Mutating a nanobody against a bacterial adhesin

The target is an adhesin from Pseudomonadota.

Target sequence: MAGDVEKGTTGEAGSVTGGRPTPKQSEIDVGNDLPEGAIPQPSFKDGESVPYGTPGSVRPDYCVGNICSIEVKNYNIETNSSGLIDNVSKQAIQRAENLPDGMVQDIVIDTRGQSVTQVQRDIIKEVIIAKSGGIIKSNNIRFR

Starting nanobody, numbered sequentially rather than by an antibody scheme: EVQLVESGGGLVQAGGSLRLSCVASGITISTAKLAWYRQPPGNERDWVATIIKRKLYYADSVKGRFTVSRDNAKNTLYLQMNSLEPEDTATYYCWDLKRKIWGQGTLVTVSS

Predicted complex (target, then binder):
């Protein structure tokens, strides 16, 4: 490859990893894009903030103000879009019971390294909205 | 055994109102996670409204015209439908979001 990717620094590999990120890397990358003051993994039960690990609590990946929760998903769309839809919808319903009133749930679907068409994205959004009983709105489903 | 039974559908002229009922048995309506869906003739089911605890969610197409409420004493969920239009014609279903149980549906026909 003539346009070559140079290693990051002299003496150390600063390589660019191609392909699909891991679920953990997806979570990290989304967190890095959030504004200052984002709270990672806050815990809520019955509409109240509770200590980490409280039994029966829900724990979003991130919250920023009234956008709580922010959930990062890294599913293989070609092979498991039904699992993604099921997981997102079920968890949104569980969170709606436990998050404080007035919170907006946001879903970030990391599809880097995957070939996902606009038709597939539209179908996924439509079905998530329907199966979550409208708890997740169209504007709050983003593909990365 | 959990059952949901809808009633209150019928024929109504555009601009009119109807109140639908969903009577629950085997669950407590006050703590249940419930929604209304509707299926227009020849189409897929569309989400209409959801109630979880005190939180209410409405589809944009019905917001301001439809109201969800509960009567805990009667273990009944209501859908008050005002300013009905022909495009509101559908079979309306009550749905338990957690248990994934449908009622049998009640037909609403809105004439011009």
């Amino acid at each position: 490859m003539a346009g070559d990717v140079e290693k990051g620094t002299t003496g150390e590999a600063g390589s660019v990893t191609g392909g699909r990120p891991t679920p953990k890397q997806s979570e990290i990358d989304v967190g890095n894009d959030l504004p200052e003051g984002a709270i990672p993994q806050p815990s809520f039960k019955d509409g109240e903030s509770v200590p980490y690990g409280t039994p029966g609590s829900v724990r979003p990946d991130y919250c920023v103000g009234n956008i709580c929760s922010i959930e990062v998903k890294n599913y293989n769309i070609e092979t498991n879009s039904s699992g993604l839809i099921d997981n997102v919808s079920k968890q949104a319903i569980q969170r709606a019971e436990n998050l404080p009133d007035g919170m907006v749930q946001d879903i970030v679907i990391d599809t880097r390294g995957q070939s996902v068409t606009q038709v597939q994205r539209d179908i996924i959004k439509e079905v998530i909205i329907a199966k979550s009983g409208g708890i997740i709105k169209s504007n709050n489903i983003r593909f990365r | 055994e959990v059952q949901l039974v809808e009633s209150g559908g019928g024929l109504v002229q555009a601009g009119g109102s109807l109140r639908l009922s969903c009577v629950a048995s085997g669950i407590t309506i006050s703590t249940a996670k419930l929604a209304w869906y509707r299926q227009p003739p020849g189409n897929e089911r569309d989400w209409v409204a959801t109630i979880i605890k005190r939180k209410l969610y409405y589809a944009d197409s019905v917001k301001g015209r439809f109201t969800v409420s509960r009567d805990n004493a009667k273990n009944t969920l209501y859908l008050q439908m005002n300013s009905l239009e022909p495009e509101d014609t559908a079979t309306y279903y009550c749905w338990d979001l957690k248990r994934k149980i449908w009622g049998q549906g009640t037909l609403v026909t809105v004439s011009s």

The structures here are computed rather than measured, so every effect on binding is a prediction.

True or false: the Y58W mutant would outperform the starting nanobody in binding the target? False, it is predicted to underperform. The binder's Y58, in CDR2, has no lasting contact with the adhesin, while W58 forms a backbone hydrogen bond with target K137. That added bond does not explain the decline, but it shows that a new contact need not make a better design. The starting nanobody remains the current lead.

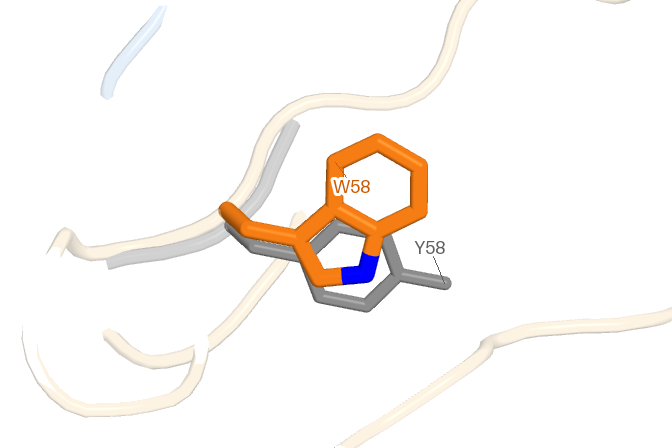
Y58W is shown with the old side chain in gray and the new one in orange, with no target residue (blue in close-ups) near enough to be drawn. These views use one predicted model apiece and draw its polar contacts as dashes; a bond that most other predictions lack is treated as absent in the text.

Is the T50K+Y57H+Y58A mutant going to bind the target worse than the current lead? Yes, it is predicted to bind far worse. In the lead's CDR2, T50 hydrogen-bonds to the backbone of target G133, and Y57 rests against target I135. The mutant cannot be placed reliably on the adhesin, so its contacts are unknown. A long, charged lysine may fit poorly where threonine sits close to the target backbone, and histidine offers less nonpolar surface than tyrosine, but no single mutation can be blamed.

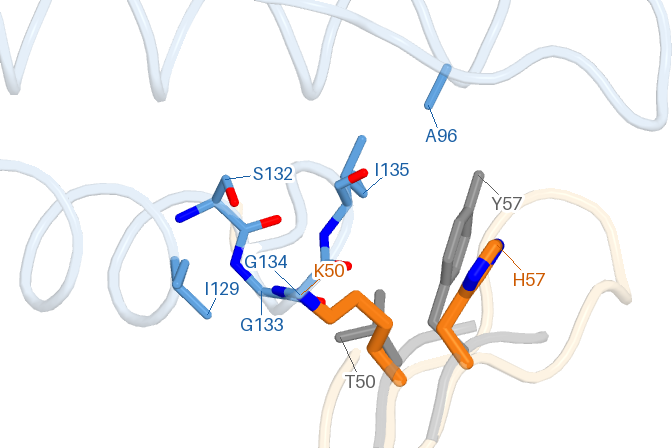
Y57H and T50K are laid onto the current lead's pose, near target A96, S132, G133, G134 and I135.

What is the expected binding outcome of K53Y+Y57S? Probably greatly diminished binding. The binder's K53, in CDR2, forms a salt bridge with target D46, lies against target E97 and hydrogen-bonds to its backbone. Tyrosine cannot supply the positive charge, and serine at binder position 57 is probably too small to cover target I135. The mutant has no dependable bound structure, and either loss, or both, could be responsible.

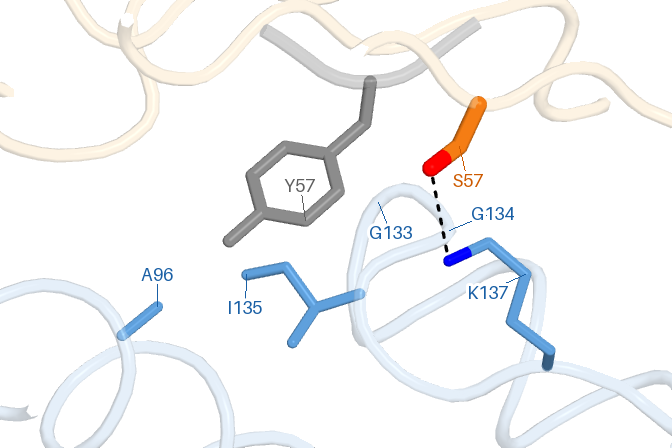
Y57S is shown with target A96, G133, G134, I135 and K137.

How would Y57F change the interaction with the target? It is predicted to weaken it. The binder's F57 still leans on target I135, as the tyrosine does, but K33 in CDR1 no longer packs against target E97. Only a hydroxyl group is removed, which suggests that it helps the ring or the surrounding loop settle into place, although the contacts show no specific partner for it.

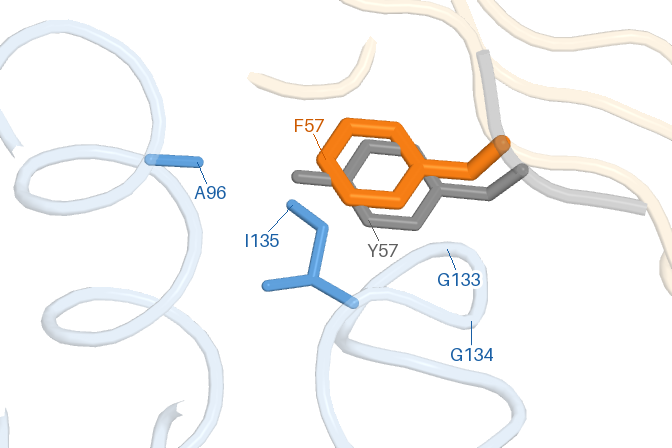
Y57F is shown beside target A96, G133, G134 and I135.

Can you say whether I52M raises binding? It doesn't; it sharply lowers predicted binding. The binder's I52, in CDR2, nestles between A96 and E97 on a target helix and I135 on a target loop. With methionine there, no convincing binding arrangement emerges. Both side chains are hydrophobic, so shape is the likely issue: methionine is longer, more flexible and unbranched, and may not fit the same space.

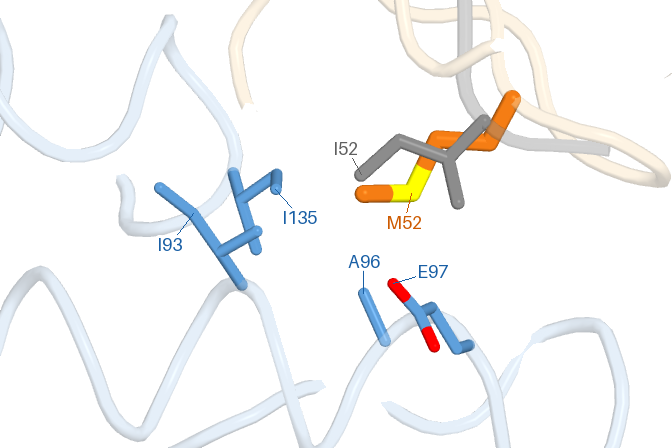
I52M is shown among target I93, A96, E97 and I135.

True or false: K55R+L97F would bind the target better than the current lead? True, it is predicted to bind better, and it becomes the current lead. In CDR2, R55 keeps the lysine's salt bridge with target D101 and its hydrogen bonds to the backbone of target A96 and L99. It stops packing against D101 but also bonds to the backbone of target P100, as suits a guanidinium group that can donate hydrogen bonds in several directions.

In CDR3, F97 keeps the leucine's contact with target I93, and its broader ring also reaches target S132 and G133. The binder's I52 meanwhile loses its contact with target I135. Both mutations plausibly help, but their contributions cannot be separated.

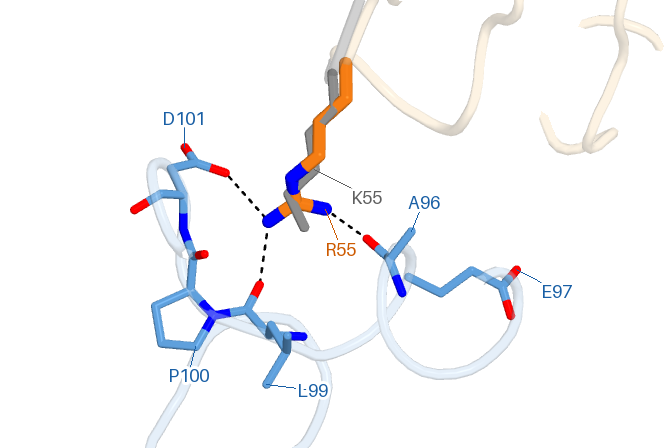
K55R is shown with target A96, E97, L99, P100 and D101.

Is Y57M+F97R going to bind worse? Yes, much worse by prediction, and its position on the target is uncertain. The binder gives up the aromatic ring that meets target I135 along with the one that covers target I93, S132 and G133. Arginine probably brings charge to a patch better suited to a nonpolar group, and methionine may be a poor substitute for a flat ring. Either could account for the drop.

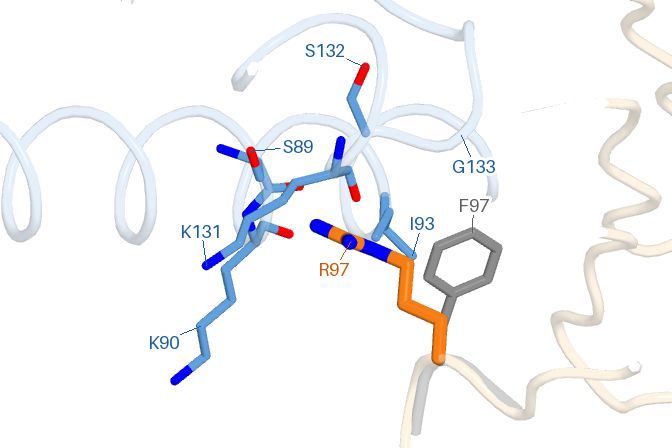
F97R is laid onto the current lead's pose, near target S89, K90, I93, K131, S132 and G133.

What outcome is expected from I52V+Y57R+Y58W? Probably a large loss of binding. In the current lead, I52 touches target I93, A96 and E97, Y57 sits on target I135, and Y58 only grazes target K137. The mutant yields no trustworthy complex to compare. Y57R is a reasonable suspect, since it puts a positive charge beside the target's hydrophobic I135 and near its K137, but the three CDR2 mutations are only judged together here.

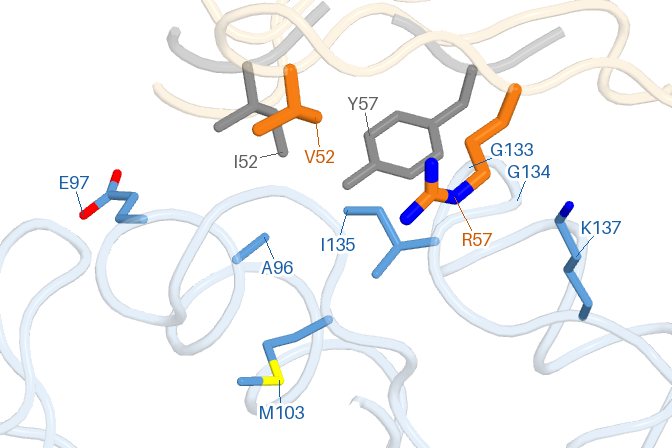
Y57R and I52V are shown with target A96, E97, M103, G133, G134, I135 and K137.

How would I29V+I52V+R54H change the interaction? It is predicted to strengthen it, and all three mutations join K55R+L97F in the current lead. In CDR2, R54 has no persistent contact, whereas H54 lies against target D101 and hydrogen-bonds to it. The smaller V52 stays on target A96 and E97 but lets go of I93. Binder position 29, in CDR1, makes no stable contact before or after.

The histidine is the most visible gain, though this mutant does not isolate it. I52V also appears in the preceding mutant, a reminder that a poor combination does not rule out each of its parts.

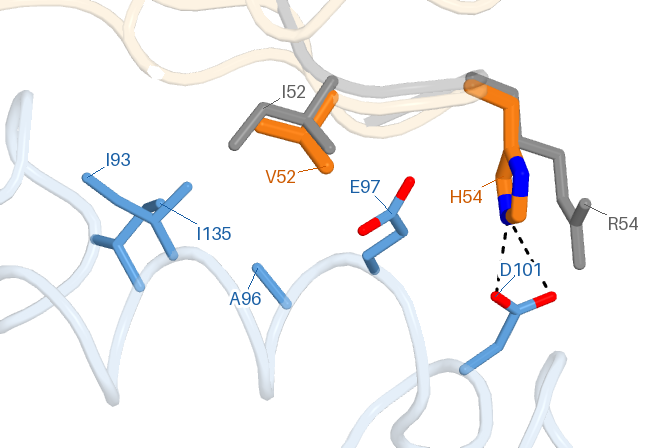
I52V and R54H are shown with target I93, A96, E97, D101 and I135.

Does K33P raise binding? It does in the prediction, so P33 is carried into the current lead. The binder's K33, in CDR1, lies against target I93 and E97 and forms a salt bridge with E97. Proline keeps only the I93 contact, but the binder's K98, in CDR3, now takes over the salt bridge. The target's acidic side chain thus keeps a partner, while the compact, nonpolar proline may suit I93 and stiffen the binder's backbone.

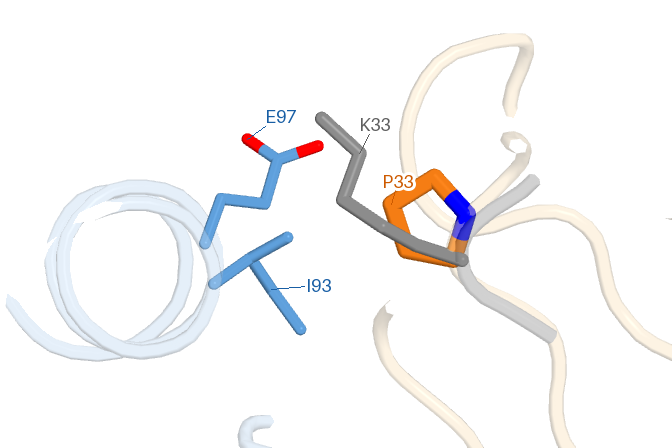
K33P is shown next to target I93 and E97.

True or false: P33Y+R55G+Y57F would outperform the current lead? False, its predicted binding falls far short, with no well-defined complex. Glycine removes the binder side chain that engages target D101 and the backbone of A96, L99 and P100. Tyrosine may be too bulky where P33 meets target I93, and Y57F, next to target I135, is already unfavorable alone in the starting nanobody. How the loss divides among them is unknown.

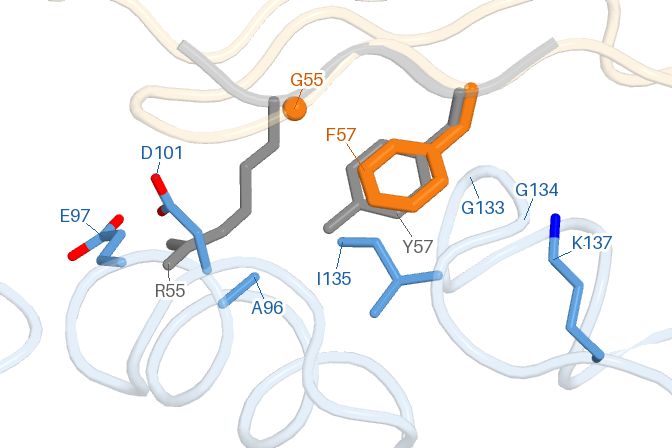
Y57F and R55G are shown with target A96, E97, D101, G133, G134, I135 and K137.

Is the V52R mutant going to bind the target worse? Yes, it is expected to bind far worse. The binder's V52 fits against target A96 and E97, and with arginine in its place the nanobody finds no reliable seat. The nearby E97 might look like an invitation for a positive charge, but as with methionine, a long side chain probably lacks room here.

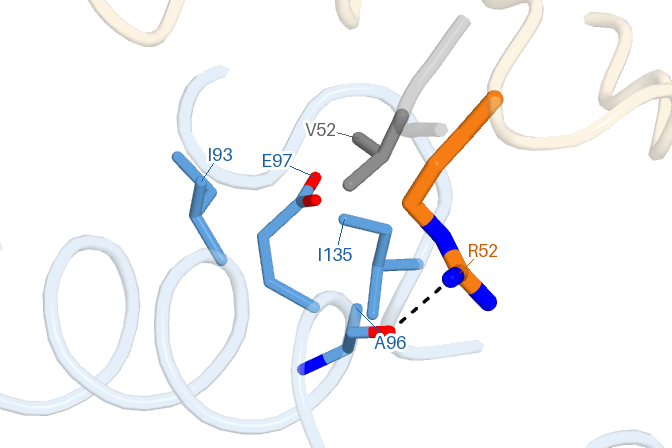
V52R is shown among target I93, A96, E97 and I135.

What is the expected binding outcome of V52T? Probably much weaker binding. Threonine has nearly the shape of valine, with a hydroxyl replacing a methyl, yet T52 only brushes target A96 and I135 instead of packing against A96 and E97. Its neighbors suffer too: the binder's K53 loses its packing and backbone hydrogen bond with target E97, and R55 loses its bond to the backbone of target A96. Position 52 therefore seems to need a side chain that is nonpolar as well as compact, perhaps to hold CDR2 against the helix.

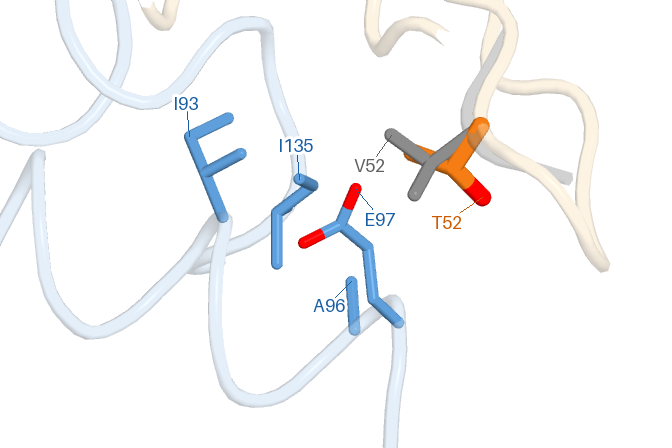
V52T is shown with target I93, A96, E97 and I135.

How would H54R+K98L change the interaction with the target? It would weaken the modeled interaction. The binder's R54 makes a salt bridge with target D101 in place of the histidine's hydrogen bond and packing. In CDR3, L98 loses the salt bridge with target E97 and finds no lasting contact, while the binder's R55 loses its bond to the backbone of target A96. The new charge pair apparently does not repay these losses, though neither mutation is tested alone.

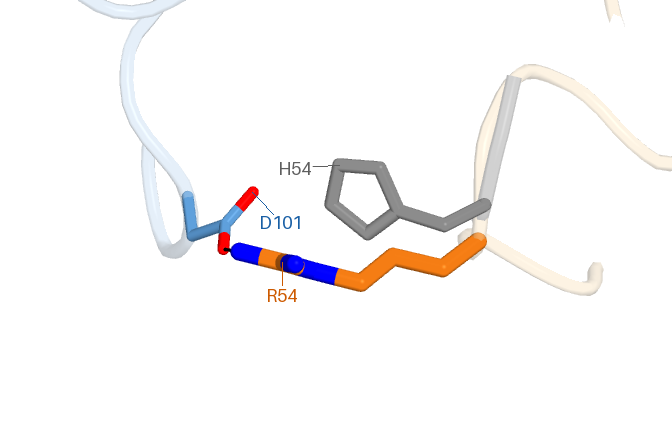
H54R is shown beside target D101.

Would you say H54T+R55I raises binding? It doesn't; predicted binding drops steeply. The binder's T54 hardly reaches target D101. I55 rests against D101, but its hydrocarbon side chain cannot reproduce the arginine's salt bridge or its bonds to the target backbone. The binder's K53 switches its salt bridge from target D46 to D101 and loses its bond to the E97 backbone, while Y57 gains contact with target G134. The result suggests that this target loop needs hydrogen-bond donors that can reach it, and that packing alone is not enough.

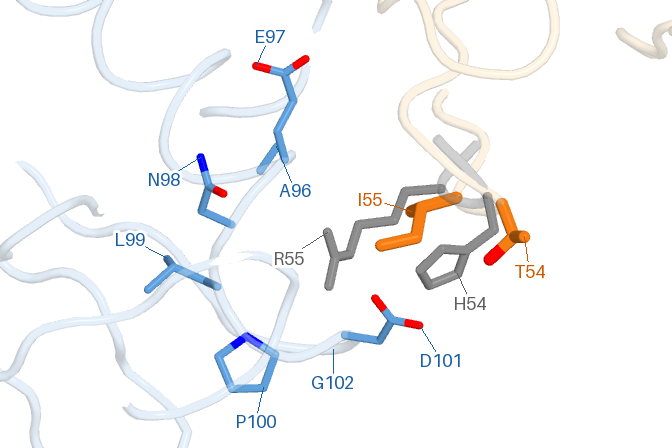
R55I and H54T are shown along the target stretch from A96 to G102, including D101.

The best design overall is the lead reached with K33P. It carries I29V+K33P+I52V+R54H+K55R+L97F and is predicted to bind far better than the starting nanobody, with a confidently modeled interface.

Final sequence: EVQLVESGGGLVQAGGSLRLSCVASGITVSTAPLAWYRQPPGNERDWVATIVKHRLYYADSVKGRFTVSRDNAKNTLYLQMNSLEPEDTATYYCWDFKRKIWGQGTLVTVSS

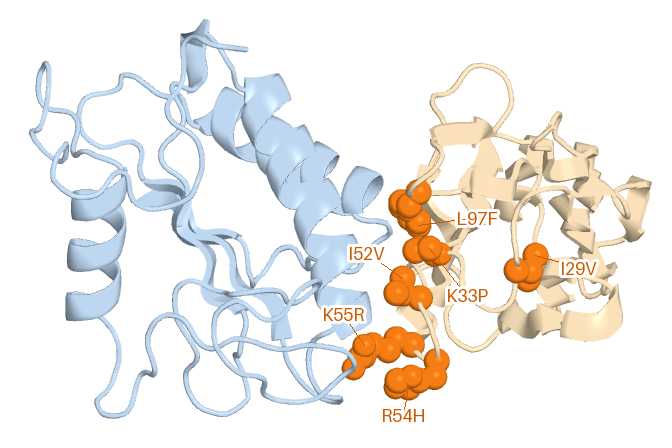
The final complex is shown with the target in pale blue, the binder in pale orange and the side chains that differ from the start as orange spheres.

What, then, does this adhesin want from a binder? The predictions favor an interface built around CDR2, with a compact, branched, nonpolar residue at position 52, valine or isoleucine, against target A96 and E97. Beside it they favor positive charges and hydrogen-bond donors facing the target's acids and exposed backbone: K53 for target D46 and E97, H54 for D101, and R55 for D101 and the backbone of A96, L99 and P100. From CDR3, K98 pairs with target E97.

Around target I93, the favored design uses the binder's nonpolar P33 and F97, and against target I135 it keeps Y57. The binder's T50 and framework W47 hydrogen-bond to the backbone of target G133, and framework Y37 to that of target A130, although neither framework residue is tested by mutation.

The predictions argue against long or polar side chains at binder position 52, phenylalanine at 57 and tryptophan at 58. They also disfavor every mutant that replaces T50 or Y57, removes the positive charge at 53, 55 or 98, or adds one at 97, though most of that evidence comes from combined mutations.